Side-chain swaps in a minibinder against a CWF21 domain-containing protein

The target was a CWF21 domain-containing protein from Lichtheimia.

Target sequence: MPQQDKLNAQKIHQYLMELDSQAADTGRHRYTAKEVQYMQERLNEIEQLYKQDVLGEYTASKDDPEHQTQSQIANEIKSTRDTLKQMRNNAL

Starting binder sequence: SPSAAELARIERQHERRLRKFKSLQRRLQRAAASPSTSPEWRAALEEMIRVIEKIISVIERKLRSVRAARAAL

This is the structural model for those sequences.
């Protein structure tokens, strides 16, 4: 690899880490591990609010239409968590 | 059976939660709609948006139930 291209990529990465709140505004840059971690924390907060505040009213019957929706939400949270973990492994 | 005051508290609680999730959803939708957002980042945002949509559906159903219970008093 050309040494100049690697140095320039390191400078850009460092700059994006210093401006975390503006990373989404720089366009088509790949995501950083810190950005993915922030999204993982957001997902944890969503799940916590859902479990504590929404599931606290029990509708556990399998015949209840809300049971299917609750299962879908749980599956989608798990799927999103798996996606973010994979992105974390691929992040800059 | 819950009191009128308890039902009113529950309704306000669900209304506050609904506003929080809808606000988060709008922020994610704006980010996902940006032409500058990478395809991989957009896909992750859309997954989170789908989770929030289903949570909002649950809260709206609970709100309808609480409002119906209040109207029956």
């Amino acid at each position: 690899m050309p040494q100049q291209d690697k140095l320039n990529a390191q400078k850009i990465h460092q700059y994006l880490m210093e401006l975390d709140s503006q990373a989404a505004d720089t366009g088509r840059h790949r995501y950083t591990a810190k950005e993915v971690q922030y999204m993982q924390e957001r997902l944890n907060e969503i799940e916590q609010l859902y479990k504590q505040d929404v599931l606290g009213e029990y509708t556990a019957s399998k015949d209840d239409p809300e049971h299917q929706t609750q299962s879908q939400i749980a599956n989608e949270i798990k799927s999103t968590r798996d996606t973010l973990k994979q992105m974390r492994n691929n992040a800059l | 059976s819950p009191s009128a005051a308890e039902l009113a508290r529950i309704e306000r609680q669900h209304e506050r939660r609904l506003r929080k999730f809808k606000s988060l959803q709008r922020r994610l939708q704006r980010a996902a709609a940006s032409p500058s957002t990478s395809p991989e980042w957009r896909a992750a945002l859309e997954e989170m948006i789908r989770v929030i949509e289903k949570i909002i559906s649950v809260i709206e159903r609970k709100l309808r139930s609480v409002r119906a219970a209040r109207a029956a008093l």

All structures and effects described here were predicted by computer, and no binding was measured.

Round 1 combined M48F, V58I and R61Q in the binder's second helix, and predicted binding was weaker. Originally, M48 lay against target M39, R42 and L43, V58 against target V54, and R61 against target E66. The variant could not be placed reliably. A rigid ring at position 48 may have fitted poorly, but the swaps were not separated. The starting design remained the reference, the best design so far.

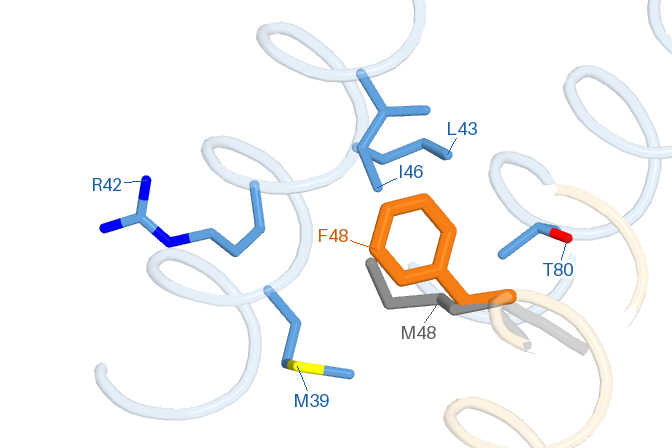
M48F near target M39, R42 and L43, with the variant laid onto the earlier pose (old side chain gray, new one orange, target residues blue). Throughout, dashed lines are the polar contacts of just the one model drawn; the description keeps to bonds found in a majority of the models.

In round 2, W41Y in the second helix was expected to enhance affinity and was kept. Tryptophan had touched target Y31, E35, V36, M39 and M87, whereas tyrosine retained only E35 and M39. The binder shifted, bringing its F21 against target Y50 and its L28 against target R42. The smaller ring may have let the first helix settle more closely.

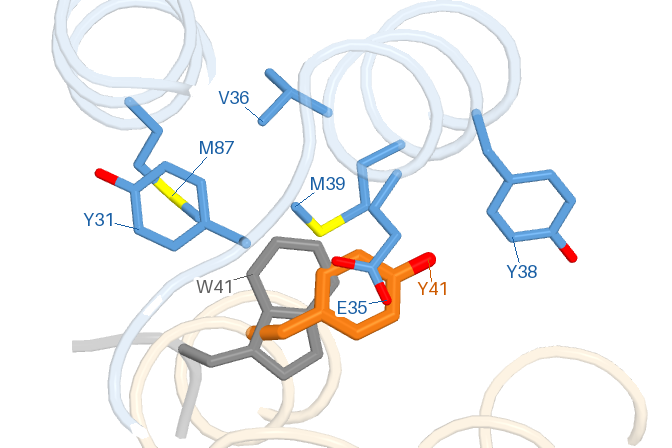
W41Y with target Y31, E35, V36, M39 and M87.

Round 3 introduced E47R in the same helix; predicted binding was stronger, and the variant became the reference. Glutamate had hydrogen-bonded to target T80, while arginine bonded to target T83. Removing a negative charge near the acidic target E76 may have helped, although no salt bridge appeared.

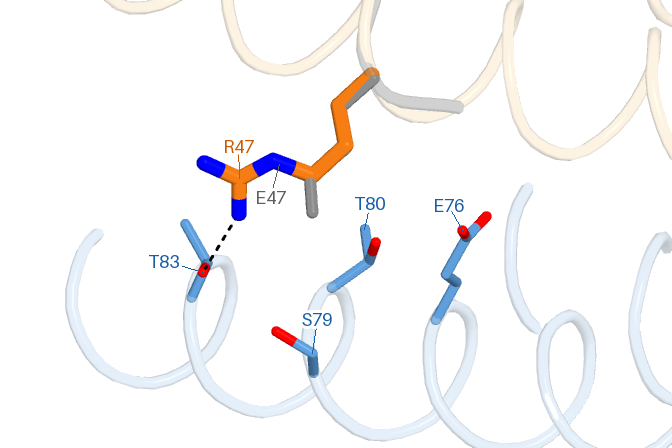
E47R with target E76, S79, T80 and T83.

M48W, the second-helix swap of round 4, was predicted to be very harmful and was discarded. Methionine had nestled among target M39, R42, L43 and T80, and with tryptophan no dependable binding arrangement emerged. As round 1 had suggested, this site probably lacked room for an aromatic ring.

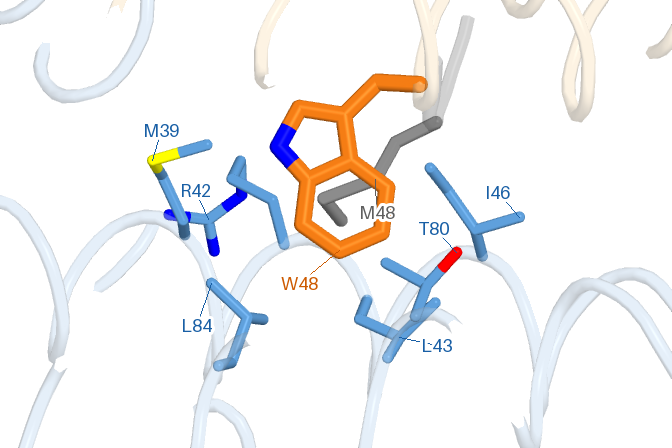
M48W with target M39, R42, L43 and T80.

Round 5 tested V58L, further along that helix, which was predicted to be helpful and was retained. Valine had only grazed target E66, T69, Q70 and I73. Leucine, longer by one carbon, rested against E66, T69 and I73, plausibly filling a gap. Binder I59 also gained contact with target V54.

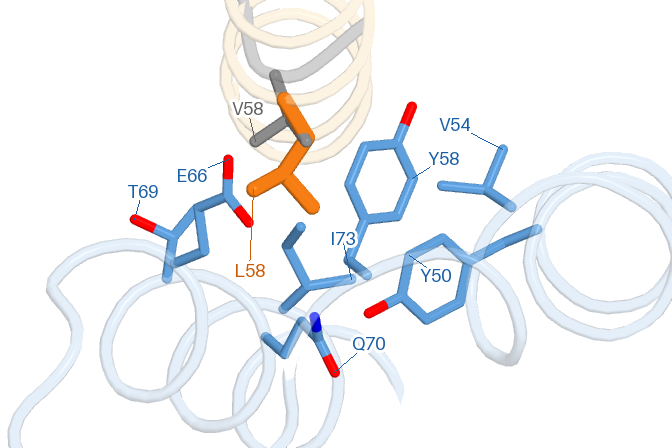
V58L with target E66, T69, Q70 and I73.

Round 6 brought H14F and K20Q in the first helix together with A44G in the second. Predicted binding was stronger, and all three were carried forward. Histidine had scarcely reached target E57 and Y58, whereas phenylalanine pressed against target V54, L55 and Y58; binder L7 and I10 also met Y58. Q20 stayed on target L49 without lysine's salt bridge to D53, and G44 largely gave up alanine's contacts with target M39 and M87. The added hydrophobic contact could have outweighed these losses, but no swap was isolated.

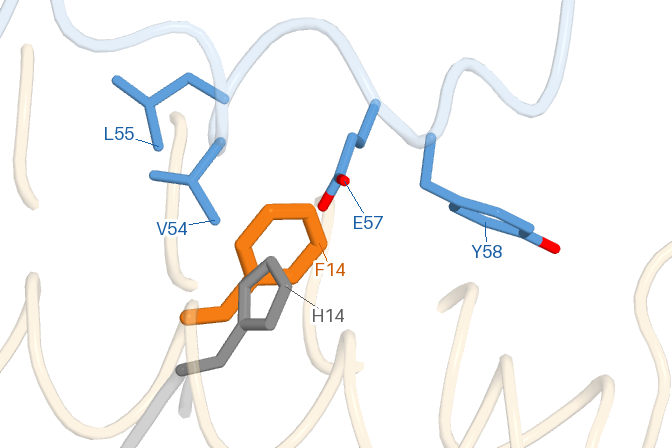
H14F with target V54, L55, E57 and Y58.

In round 7, S38P in the binder's loop was predicted to be harmless, with no clear gain, and was not adopted. Serine's hydrogen bond to the backbone of target R30 gave way to proline resting against that residue, apparently an even trade.

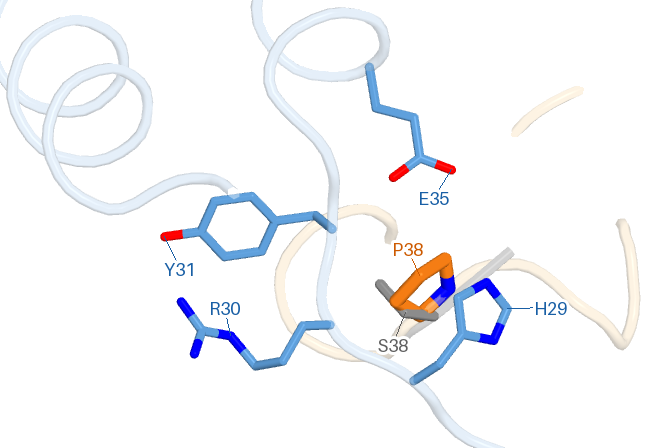
S38P with target R30 and Y31.

Round 8 tried A31S in the first helix, and predicted binding was essentially unchanged, so the reference stood. Alanine had only brushed target Y38, and serine hydrogen-bonded to it. Such a bond may earn little where water can serve the same role.

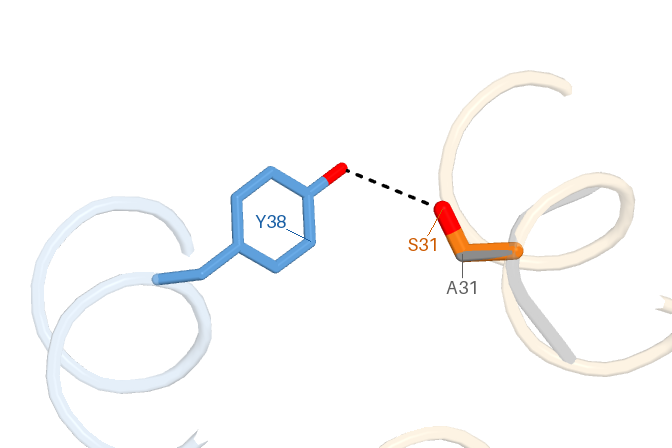
A31S beside target Y38, with the old binder laid onto the new pose.

Round 9 combined R17A in the first helix with P39G and K54R in the second. The set was expected to reduce affinity sharply and was rejected. R17 had hydrogen-bonded to target Q52, K54 had lain on target I73 and formed a salt bridge with E76, and P39 had no consistent partner. The variant's placement was too uncertain to read. Losing the long arginine or loosening the helix start with glycine could each have contributed.

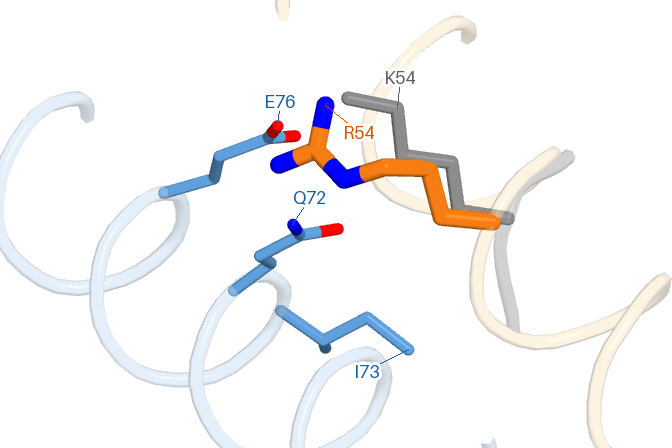
K54R near target Q72, I73 and E76, with the variant laid onto the earlier pose.

With F14L and L24F in the first helix and R47E in the second, round 10 gave much weaker predicted binding and was dropped. L14 kept target V54 but lost L55 and Y58, and F24 touched target E45 and L49 in place of leucine's E45 and I46. E47 held target T80 but lacked arginine's hydrogen bonds to S79 and T83. Reduced hydrophobic coverage and the charge reversal were both plausible causes.

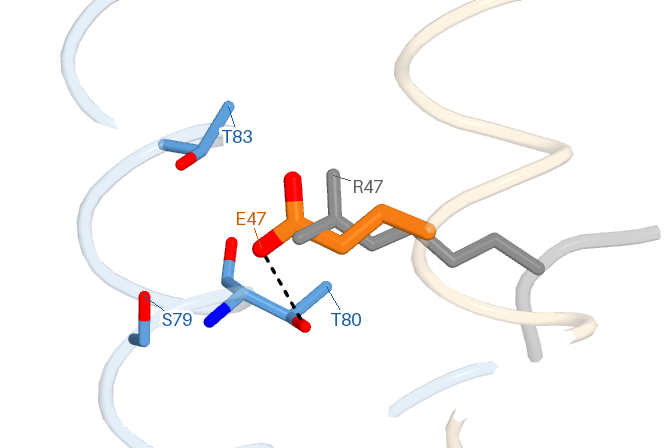
R47E with target S79, T80 and T83.

Round 11 joined Q13K and R27E in the first helix, S38P in the loop and M48L in the second helix. Together they were expected to enhance affinity, and the variant became the reference. Position 13 moved from target V54 to a salt bridge with D53. R27E removed a positive charge near target R42, at the cost of a salt bridge to target E45. P38 again leaned on target R30. L48 kept methionine's contacts with target M39 and L43 and added I46, consistent with a site suited to aliphatic chains. Since S38P alone had made little difference, the gain probably came from among the other swaps.

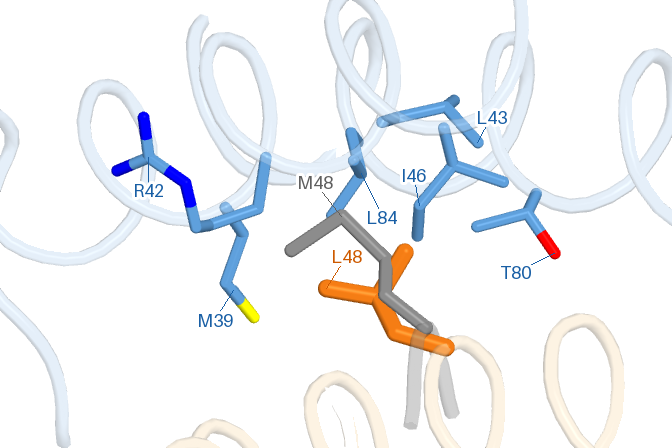
M48L with target M39, R42, L43 and I46.

R50N, in the second helix, left predicted binding about the same in round 12 and was not kept. Arginine had hardly touched target E76 and asparagine made no lasting contact, suggesting a peripheral position.

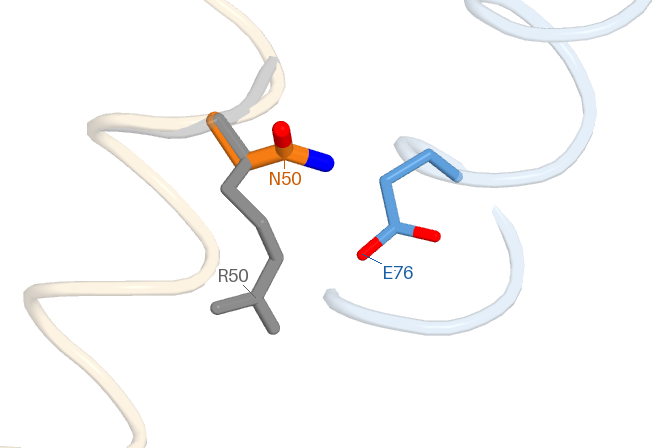
R50N near target E76.

In round 13, E27Q in the first helix was predicted to be harmless but no improvement, and E27 stayed. Glutamine hydrogen-bonded to target Y38, which glutamate had only skimmed. A negative charge therefore seemed unnecessary here, and a hydrogen bond to Y38 again brought no evident benefit.

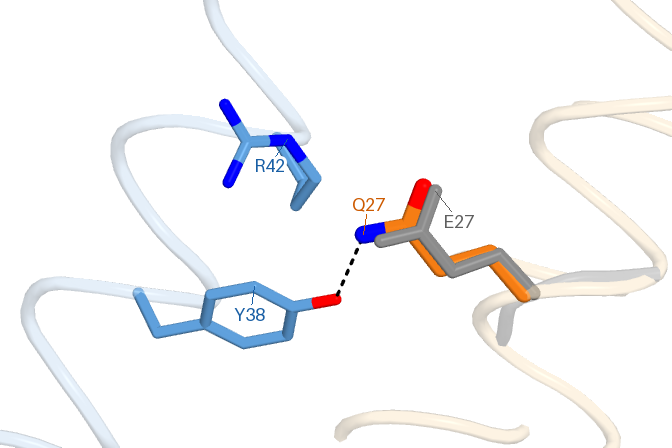
E27Q with target Y38 and R42.

Round 14 made I59A in the second helix, which was predicted to be harmful and was discarded. Isoleucine had covered target V54, whereas alanine made only a glancing contact with target L55. The shorter side chain probably left this hydrophobic patch underfilled.

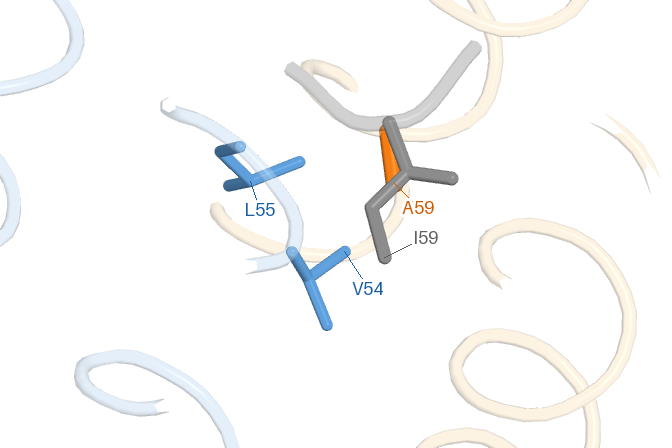
I59A with target V54 and L55.

For I59L in round 15, predicted binding was much the same, and the reference kept isoleucine. Leucine preserved the contact with target V54, suggesting that hydrophobic bulk mattered more than branching.

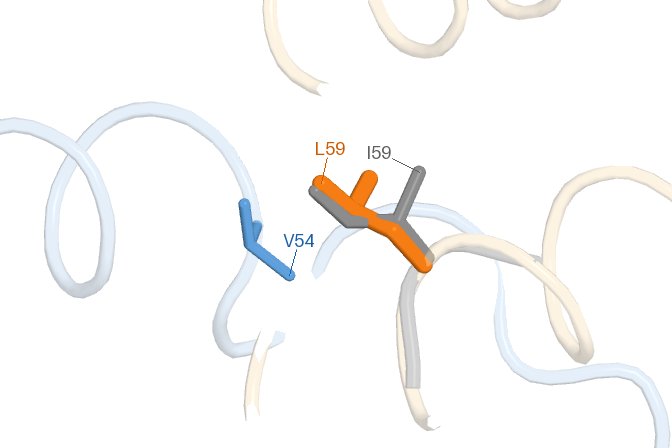
I59L beside target V54, with the old binder laid onto the new pose.

Round 16 combined K13E and F14M in the first helix with R47E in the second; these were expected to reduce affinity and were rejected. E13 touched target V54 and lost lysine's salt bridge to D53. M14 lay on target V54 and L55 instead of E57 and Y58. E47 kept target T80 but lost S79 and sat near the like-charged E76. Adding negative charge to an acidic surface may have hurt, as may losing the ring at position 14.

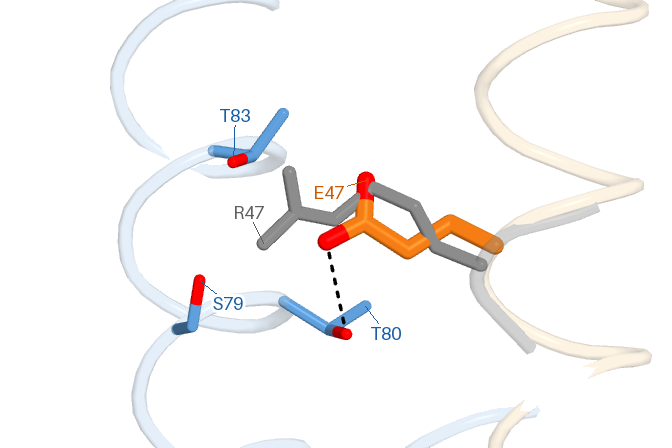
R47E with target S79, T80 and T83.

Predicted binding was weaker with Y41H in round 17, so tyrosine stayed at this second-helix position. Both rings touched target E35 and M39, leaving the loss unexplained by their direct contacts. The smaller, more polar histidine may have covered M39 less well, making tyrosine a useful intermediate between it and tryptophan.

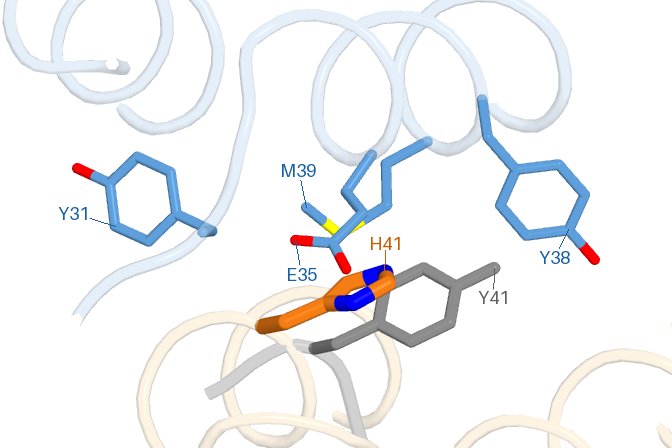
Y41H with target E35 and M39.

Round 18 tested K54R alone in the second helix; it was predicted to have little effect and was not adopted. Lysine had lain along target Q72, I73 and E76, while arginine kept only I73. This tolerance pointed to R17A or P39G as the likelier trouble in round 9, although the reference had since changed.

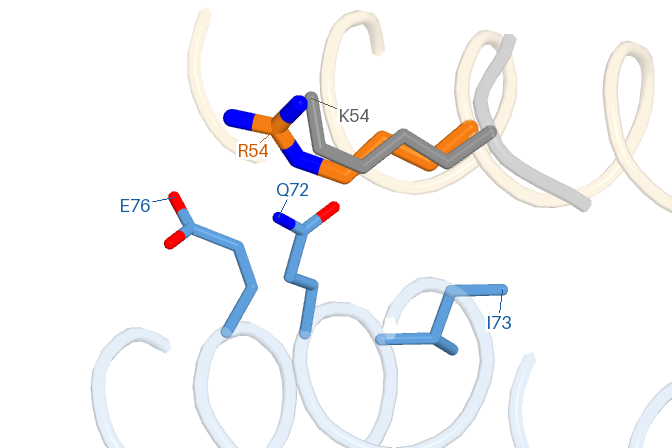
K54R with target Q72, I73 and E76.

The best design came from round 11 and carried Q13K, H14F, K20Q, R27E, S38P, W41Y, A44G, E47R, M48L and V58L. Its interface was modelled with confidence, and its predicted binding was much stronger than that of the starting design.

Final binder sequence: SPSAAELARIERKFERRLRQFKSLQRELQRAAASPSTPPEYRAGLERLIRVIEKIISLIERKLRSVRAARAAL

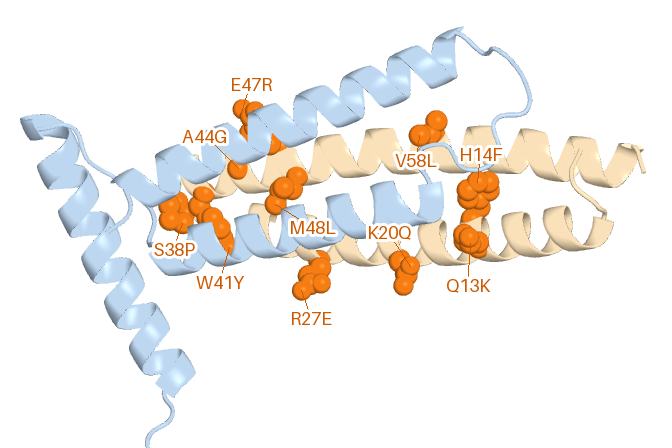
The final complex, with the target pale blue, the binder pale orange and side chains that differ from the start as orange spheres.

Overall, the predictions favored a hydrophobic face spread over both binder helices. Binder F21, L24, L48, V51, I52 and I55 covered the target surface formed by L43, I46, L49, Y50, I73 and I77, though several of these positions were never varied. Single swaps supported tyrosine at binder position 41 against target M39, leucine at 58 against target I73, isoleucine or leucine at 59 against target V54, and arginine over glutamate at 47 near target T80. Combined swaps suggested, less firmly, phenylalanine at 14 against target Y58, an aliphatic chain at 48, and positive residues at 13 and 17 near target D53. The predictions argued against aromatic bulk at 48, histidine or tryptophan at 41, alanine at 59 and probably negative charge facing target D53 or E76, while extra hydrogen bonds to target Y38 offered little.